Q: What surface of the target does the binder cover?

A: It covers a patch of helices and loops, with nonpolar and charged side chains, on an N-acetyltransferase domain-containing protein from Halomonadaceae. The structures and binding changes discussed here are computed predictions, not observations.

Q: These are the starting sequences.

Target: MIEVEAGQRRDDCVAMMCAEVYGHDAGLAPLITYAAAVGALLPNLAARVVALAEGDRLRSVAMLVLEEQGKGLALALLATPRPLRGRGHGRELVERLAASAAMRVTVDEPRREAFFATFGFTRWFDDPAAKGRRVGVNARSQAGSLDQLDSLVEIDEAAIIRTFKNDPVRFDRYKHDFVDGLARFPDYC

Nanobody binder: QVKLEESGGGSVQTGGSLRLTCAASGRTLGVYAVGWFRQAPGKEREFVSGISARGDSTGYADSVKGRFTISRDNAKNTVDLQMNSLKPEDTAIYYCAAVFFNSFPTDPNDYNYWGQGTQVTVSS

Co-folded model of the target and the binder:
Amino acid sequence: MIEVEAGQRRDDCVAMMCAEVYGHDAGLAPLITYAAAVGALLPNLAARVVALAEGDRLRSVAMLVLEEQGKGLALALLATPRPLRGRGHGRELVERLAASAAMRVTVDEPRREAFFATFGFTRWFDDPAAKGRRVGVNARSQAGSLDQLDSLVEIDEAAIIRTFKNDPVRFDRYKHDFVDGLARFPDYC
Amino acid sequence: QVKLEESGGGSVQTGGSLRLTCAASGRTLGVYAVGWFRQAPGKEREFVSGISARGDSTGYADSVKGRFTISRDNAKNTVDLQMNSLKPEDTAIYYCAAVFFNSFPTDPNDYNYWGQGTQVTVSS
Repeated sequence: MIEVEAGQRRDDCVAMMCAEVYGHDAGLAPLITYAAAVGALLPNLAARVVALAEGDRLRSVAMLVLEEQGKGLALALLATPRPLRGRGHGRELVERLAASAAMRVTVDEPRREAFFATFGFTRWFDDPAAKGRRVGVNARSQAGSLDQLDSLVEIDEAAIIRTFKNDPVRFDRYKHDFVDGLARFPDYC
Repeated sequence: QVKLEESGGGSVQTGGSLRLTCAASGRTLGVYAVGWFRQAPGKEREFVSGISARGDSTGYADSVKGRFTISRDNAKNTVDLQMNSLKPEDTAIYYCAAVFFNSFPTDPNDYNYWGQGTQVTVSS
């Protein structure tokens, strides 16, 4: 497991994760998440990109958001490239991450909850802000409720949308970088 | 939603000092750059000082360099502007503003959120 350093490869990892995590009907959500990560969270050291690697070749990637007090991490994005799926890469990355730090994950369906439970995410809390959303923590977390979890930096979707409306050139640049990053990503595998 | 509120304004004599505080609620400022702007009657809003989200970069308008100091305390979710050696031409409404993407731009139109402003009056 490696941390992916600042640069084009890290940004391209984020592009791939956003493309794989969101469905067809998500509208601008993949681009908004990409822009928030590469334009704010990662440069300001509020997030990190980590990968399962074999030599220089990436097998599965995740984005982690740092809790403000430094007590733990949130697993915000996780994706294994489609040609590499079914080989256990995603499971191995999660296993290593869960062993390394106190961690939370947010899920919106029982299948994902069951998946993470196999890695010691065995305490789950209902999210009062959204029906069907649950937050799970691993064995290293001391939290007994959502109120006991440290704060995370949230993505400011409204600010991103306003910036893109006021600066269409910047919007097009992020869109092109996202698409180009997706095209480049297989070269890293 | 970031809500910004300025405090610490008031009246002082030439040569005096004031400390302005920009306090944020709703979201942490930790990934927002912050700028201070001011607007005197009949004039456009102008850049005074800015600070990056991490606090490792600061900037000042030429008219305030050496007299004003910007700082931030992310644990308190505040940004302060210490204003020393005040002059009558510093009289204005002072606004804080925050931006999610950029380091502190000098163009007010590049900021996402604004406070309501606090009056600073410097008498001769």

Numbering is sequential along each chain, and every edit is in the binder. What comes of threonine 28 to isoleucine, phenylalanine 101 to tyrosine and asparagine 112 to arginine?

A: Predicted affinity falls sharply. Originally, Thr28 and Asn112 hydrogen-bond to the target's Glu68 and Thr163, while Phe101 rests against its Ile160, Phe164 and Tyr174. The variant has no reliable pose, so the cause is unclear.

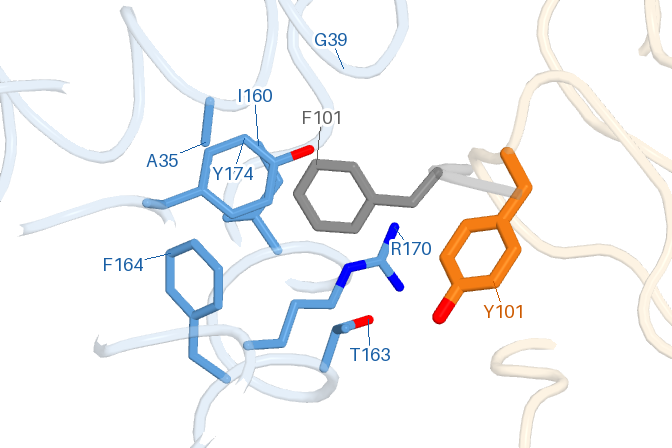
Phenylalanine 101 to tyrosine, overlaid on the earlier pose near Ile160, Phe164 and Tyr174, with the old side chain gray, the new one orange and target residues blue. Each close-up shows one of several predicted models, with close polar atoms joined by dashes; only those that persist from model to model count as bonds in the text.

Q: What about asparagine 102 to threonine with asparagine 112 to aspartate?

A: The pair is predicted to be harmful. In CDR3, Asp112 trades hydrogen bonds with the target's Arg162 and Thr163 for a salt bridge to Arg162. Position 102 has no lasting contact either way. These contacts do not clearly explain the loss.

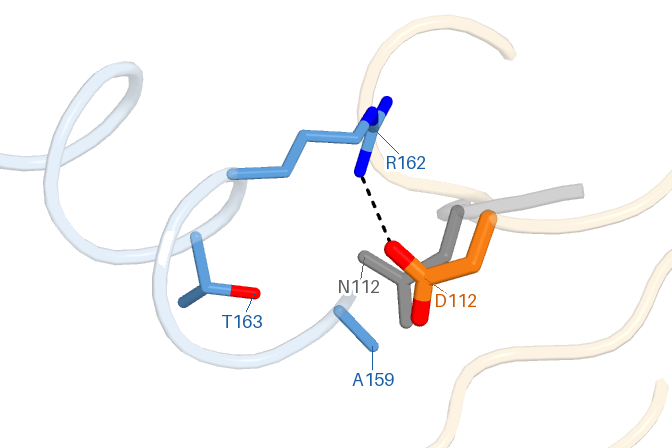
Asparagine 112 to aspartate, beside target Ala159, Arg162 and Thr163.

Q: And arginine 54 to tryptophan, phenylalanine 100 to histidine and tyrosine 113 to glycine?

A: Predicted affinity decreases greatly, and the pose is uncertain. In the working design, CDR2's Arg54 lies against target Asn44 and Leu45, Phe100 covers target Ala36, Ala40, Ile155 and Ile160, and Tyr113 hydrogen-bonds to target Asp156. All three contacts are altered together, so none can be singled out.

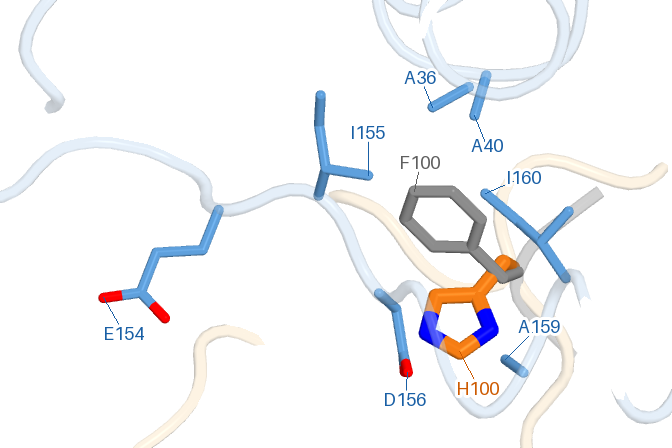
Phenylalanine 100 to histidine, overlaid on the earlier pose near target Ala40, Ile155 and Ile160.

Q: How does asparagine 102 to threonine fare with proline 105 to serine?

A: This is predicted to be harmless, with about the same affinity. Thr102 only brushes target Gly39, Pro43 and Asn44, and position 105 stays out of steady contact. The starting sequence remains the working design.

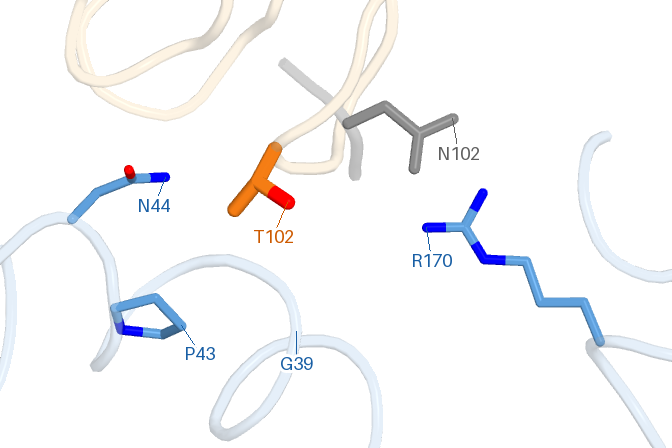
Asparagine 102 to threonine, near target Gly39, Pro43 and Asn44.

Q: In CDR1, what about arginine 27 to glutamine, valine 31 to isoleucine and tyrosine 32 to aspartate?

A: Predicted affinity falls steeply, with no dependable pose. Glutamine cannot keep Arg27's salt bridge to target Glu154. Aspartate could repel target Asp156, which Tyr32 hydrogen-bonds to, and isoleucine adds bulk where Val31 meets target Val153. Any of these might contribute.

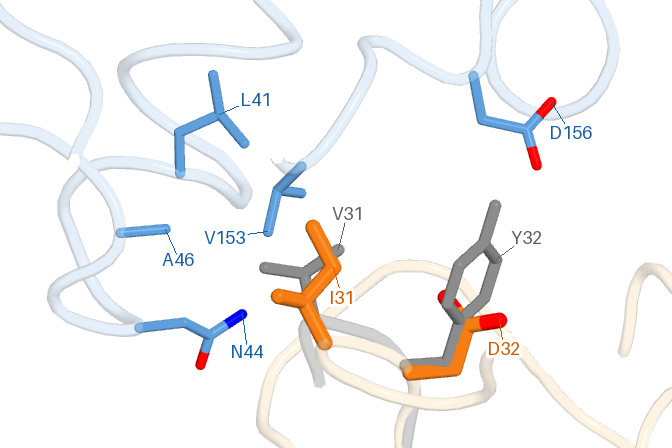
Valine 31 to isoleucine and tyrosine 32 to aspartate, overlaid on the earlier pose near target Val153 and Asp156.

Q: Suppose glycine 30 to arginine joins asparagine 102 to threonine and proline 105 to serine?

A: Predicted affinity rises, and this becomes the working design. Since the other two edits were neutral together, Arg30 appears responsible. It lightly reaches target Asn44, Leu45, Ala46, Glu68 and Val153, where glycine had no steady contact. Its reach and positive charge may suit this spot, although Asn112 loses its hydrogen bond to target Thr163.

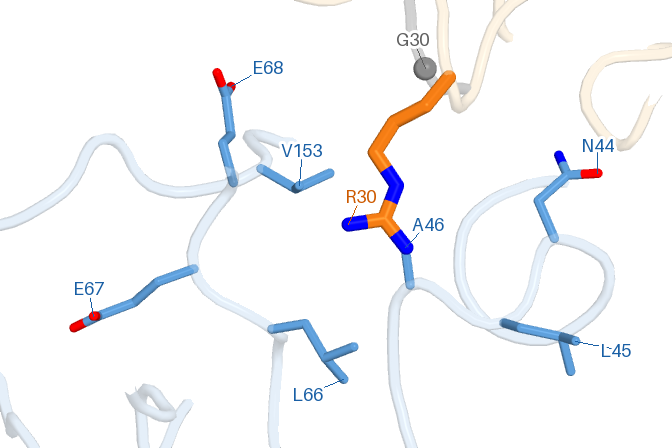
Glycine 30 to arginine, near target Leu45, Glu68 and Val153.

Q: From there, what do arginine 30 to alanine and asparagine 112 to arginine do?

A: They are predicted to be very harmful. Ala30 only grazes target Asn44. Arg112 lies against target Ala158, Ala159 and Arg162 but loses the backbone hydrogen bond to Arg162, and the neighboring positive charges may repel.

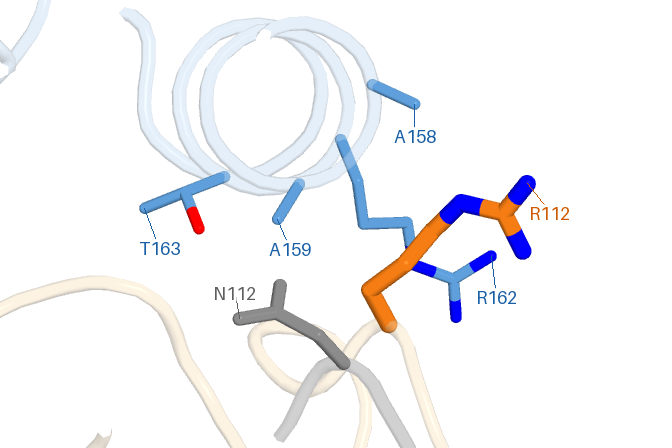
Asparagine 112 to arginine, beside target Ala158, Ala159 and Arg162.

Q: And arginine 30 to tyrosine with asparagine 112 to glutamine?

A: Predicted affinity decreases. Tyr30 settles against target Ala46 and Val153 but lacks arginine's charge, while Gln112 keeps contact with target Ala159 and loses the bond to Arg162. The added packing apparently fails to compensate.

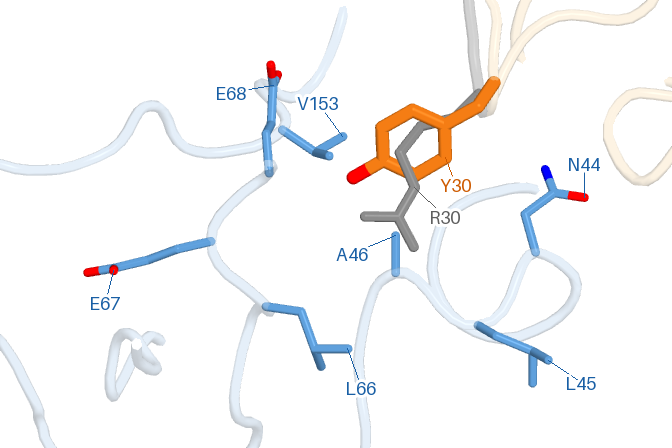
Arginine 30 to tyrosine, near target Ala46, Glu68 and Val153.

Q: What follows from arginine 27 to leucine and asparagine 109 to arginine?

A: Predicted affinity falls a long way. Arg27 forms salt bridges with target Glu154 and Asp156, whereas Leu27 makes no steady contact. Position 109 just skims target Asn166 either way, so the lost bridges are the likelier cause, despite a new one between Arg30 and target Glu68.

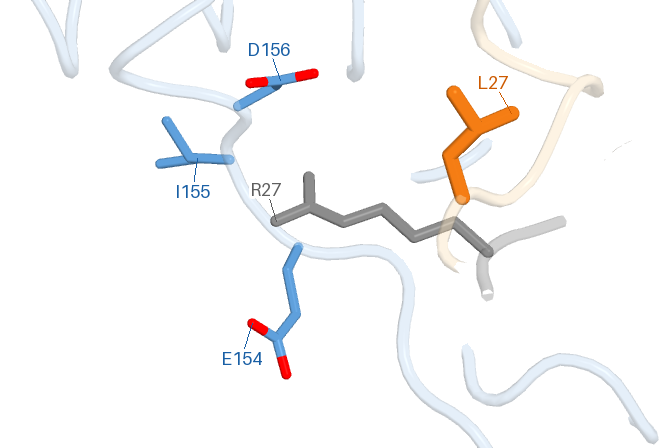
Arginine 27 to leucine, beside target Glu154, Ile155 and Asp156.

Q: How about arginine 54 to phenylalanine, phenylalanine 101 to arginine and threonine 102 to glycine?

A: The combination is predicted to be harmful. Arg101 gives up the ring's packing and brings positive charge close to target Arg170. Phe54 retains target Leu45 but not Asn44. A new backbone hydrogen bond from Gly102 to target Gly39 seems insufficient to offset these changes.

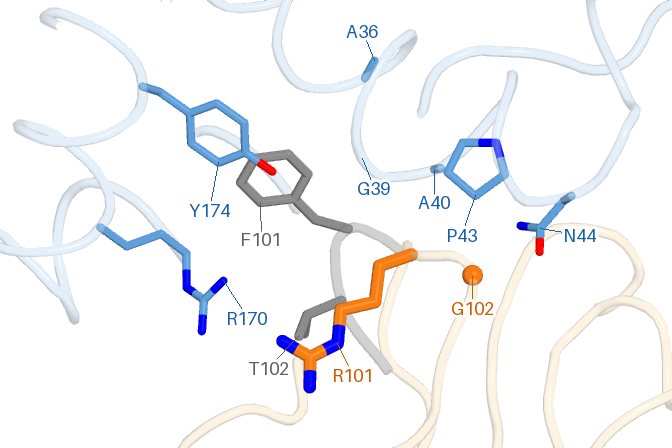
Phenylalanine 101 to arginine and threonine 102 to glycine, near target Gly39 and Arg170.

Q: What happens with phenylalanine 100 to tyrosine and asparagine 112 to aspartate?

A: Predicted affinity increases, and both edits enter the working design. Tyr100 keeps a ring against target Ala40, Ala159 and Ile160. Asp112 forms a salt bridge with target Arg162, which also gains hydrogen bonds to the backbone of binder residues 109 to 111. Neither edit is isolated, and Asp112 was earlier part of a losing pair, so context may matter.

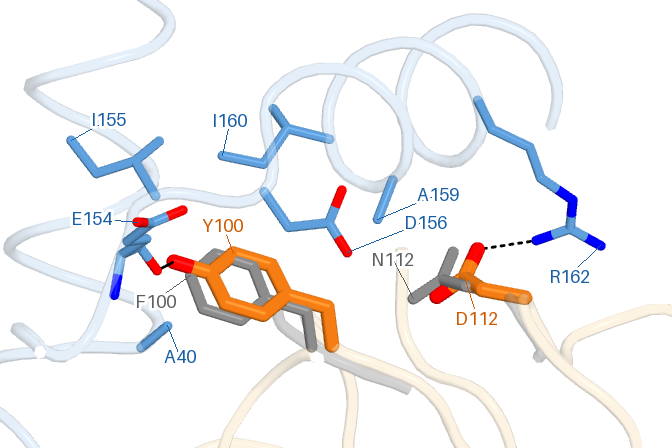
Phenylalanine 100 to tyrosine and asparagine 112 to aspartate, near target Ala40, Ile160 and Arg162.

Q: Next, phenylalanine 101 to valine, aspartate 112 to methionine and tyrosine 113 to histidine?

A: Predicted affinity decreases markedly. Val101 only brushes target Gly39 and Asn44, with little to replace the ring's contacts, and Met112 cannot form the salt bridge to target Arg162. His113 preserves the hydrogen bond to target Asp156 but not the packing.

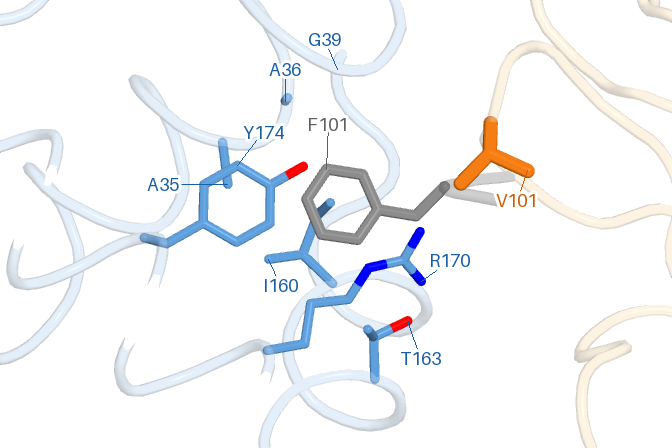
Phenylalanine 101 to valine, near target Gly39, Ile160 and Arg170.

Q: What of tyrosine 100 to leucine and threonine 102 to glutamine?

A: These are predicted to be strongly harmful. Leu100 holds target Ala40 and Ala159 but loses Ile155, Asp156 and Ile160, suggesting that it covers the site less well than a ring. Gln102 loses threonine's faint contacts.

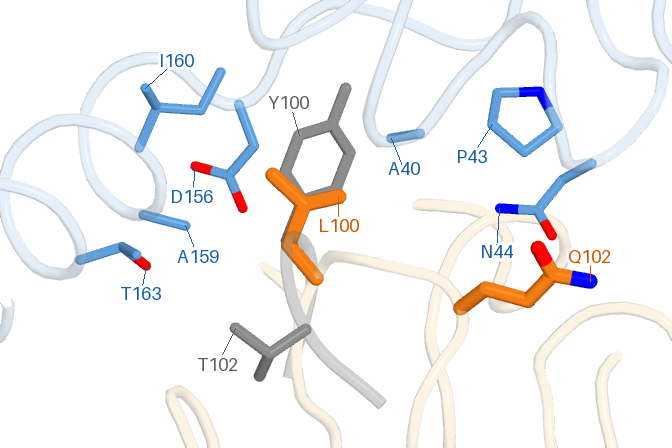
Tyrosine 100 to leucine and threonine 102 to glutamine, near target Ala40, Ala159 and Ile160.

Q: And arginine 30 to glycine, arginine 54 to tyrosine and aspartate 112 to serine?

A: Predicted affinity falls heavily. Gly30 loses arginine's hydrogen bond to the backbone of target Leu45, and Tyr54 also loses touch with Leu45. With Ser112, the salt bridge and three backbone hydrogen bonds to target Arg162 disappear. The damage may be shared.

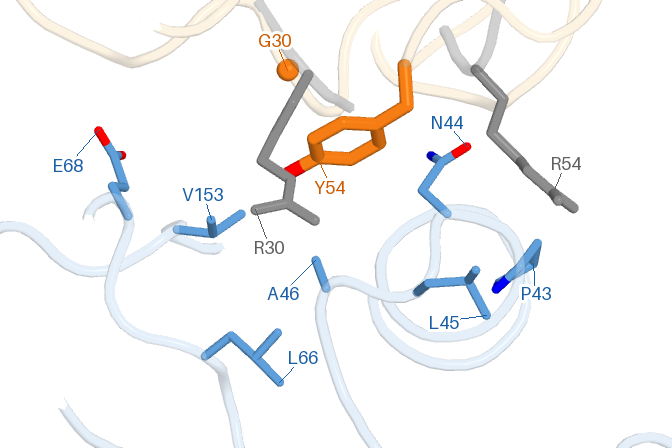
Arginine 54 to tyrosine and arginine 30 to glycine, near target Asn44, Leu45 and Val153.

Q: What about tyrosine 32 to asparagine, phenylalanine 101 to tryptophan and aspartate 112 to tryptophan?

A: This round is predicted to be very harmful, and no trustworthy pose emerges. Shortening residue 32 could break its bond to target Asp156, and tryptophans could crowd target Arg170 and Arg162, but these are guesses.

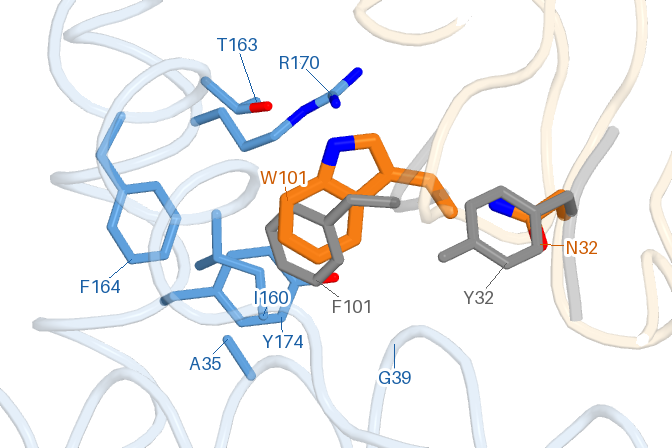
Phenylalanine 101 to tryptophan and tyrosine 32 to asparagine, with target Ile160, Arg170 and Tyr174 drawn.

Q: How do arginine 54 to asparagine and tyrosine 100 to leucine fare?

A: Predicted affinity decreases sharply. The shorter Asn54 scarcely reaches target Asn44 and loses Leu45. Leu100 again misses target Ile155 and Asp156, and Arg27 loses its salt bridge to target Glu154. Both leucine variants point toward a ring at 100, though neither isolates it.

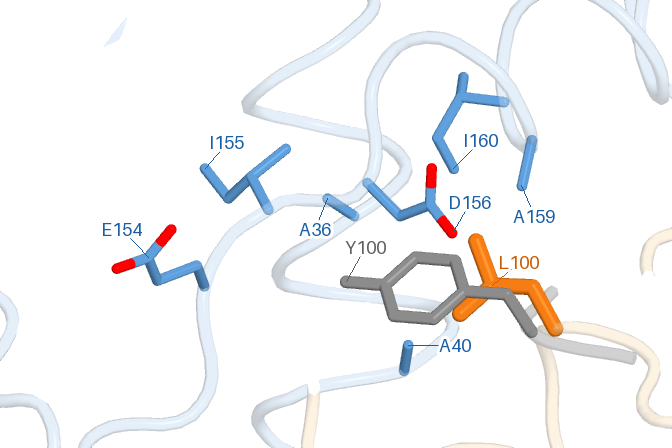
Tyrosine 100 to leucine, near target Ala40, Ile155 and Asp156.

Q: And phenylalanine 101 to aspartate, threonine 106 to aspartate and tyrosine 113 to arginine?

A: Predicted affinity rises, and all three edits are kept. Asp101 exchanges the ring's packing for a salt bridge to target Arg170 and a backbone hydrogen bond to target Asn44. Arg113 forms a salt bridge with target Asp156, which Arg27 releases. Position 106 has no steady contact before or after. Charge pairing plausibly explains the gain, but no single edit can take the credit.

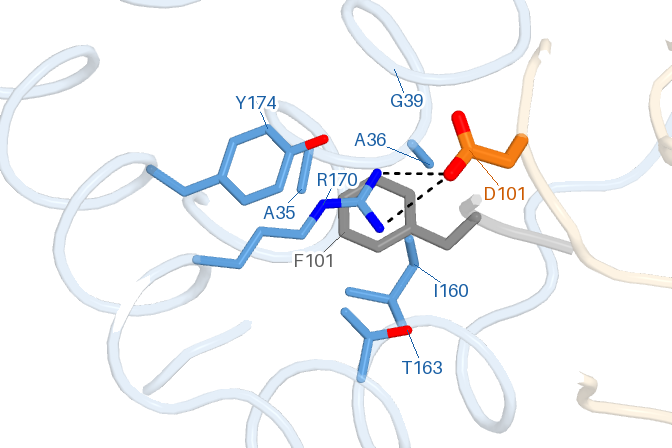
Phenylalanine 101 to aspartate, near target Gly39, Ile160 and Arg170.

Q: Which design is best overall?

A: The one from that round, with a confidently modelled interface and far higher predicted affinity than the start. It carries Arg30, Tyr100, Asp101, Thr102, Ser105, Asp106, Asp112 and Arg113.

Final binder: QVKLEESGGGSVQTGGSLRLTCAASGRTLRVYAVGWFRQAPGKEREFVSGISARGDSTGYADSVKGRFTISRDNAKNTVDLQMNSLKPEDTAIYYCAAVYDTSFSDDPNDYDRWGQGTQVTVSS

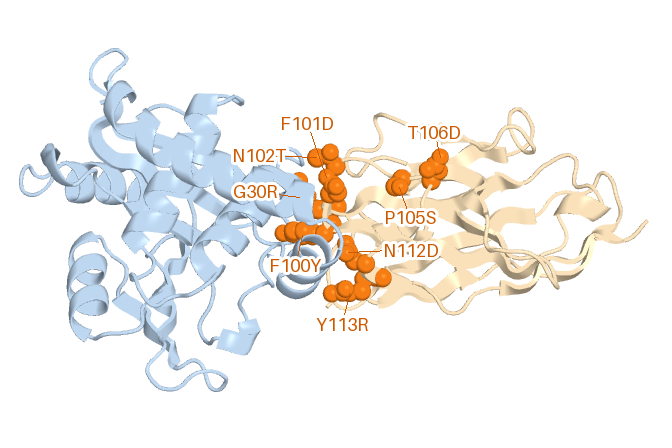
The final complex, with the target pale blue, the binder pale orange and side chains that differ from the start as orange spheres.

Q: What does this target want from a binder?

A: The predictions favor an aromatic ring surrounded by matched charges. The binder's Tyr100 covers the target's Ala36, Ala40, Ile155 and Ile160. Binder Arg27, Tyr32 and Arg113 engage the target's acidic Glu154 and Asp156, while binder Asp101 and Asp112 pair with its Arg170 and Arg162. Long arginines at binder positions 30 and 54 reach the target's loop around Leu45.

The predictions disfavor leucine at binder position 100, positive charge at 101 or 112, and replacing the arginines at 27, 30 or 54. Most of these lessons come from combined edits, so the overall pattern is firmer than any single preference.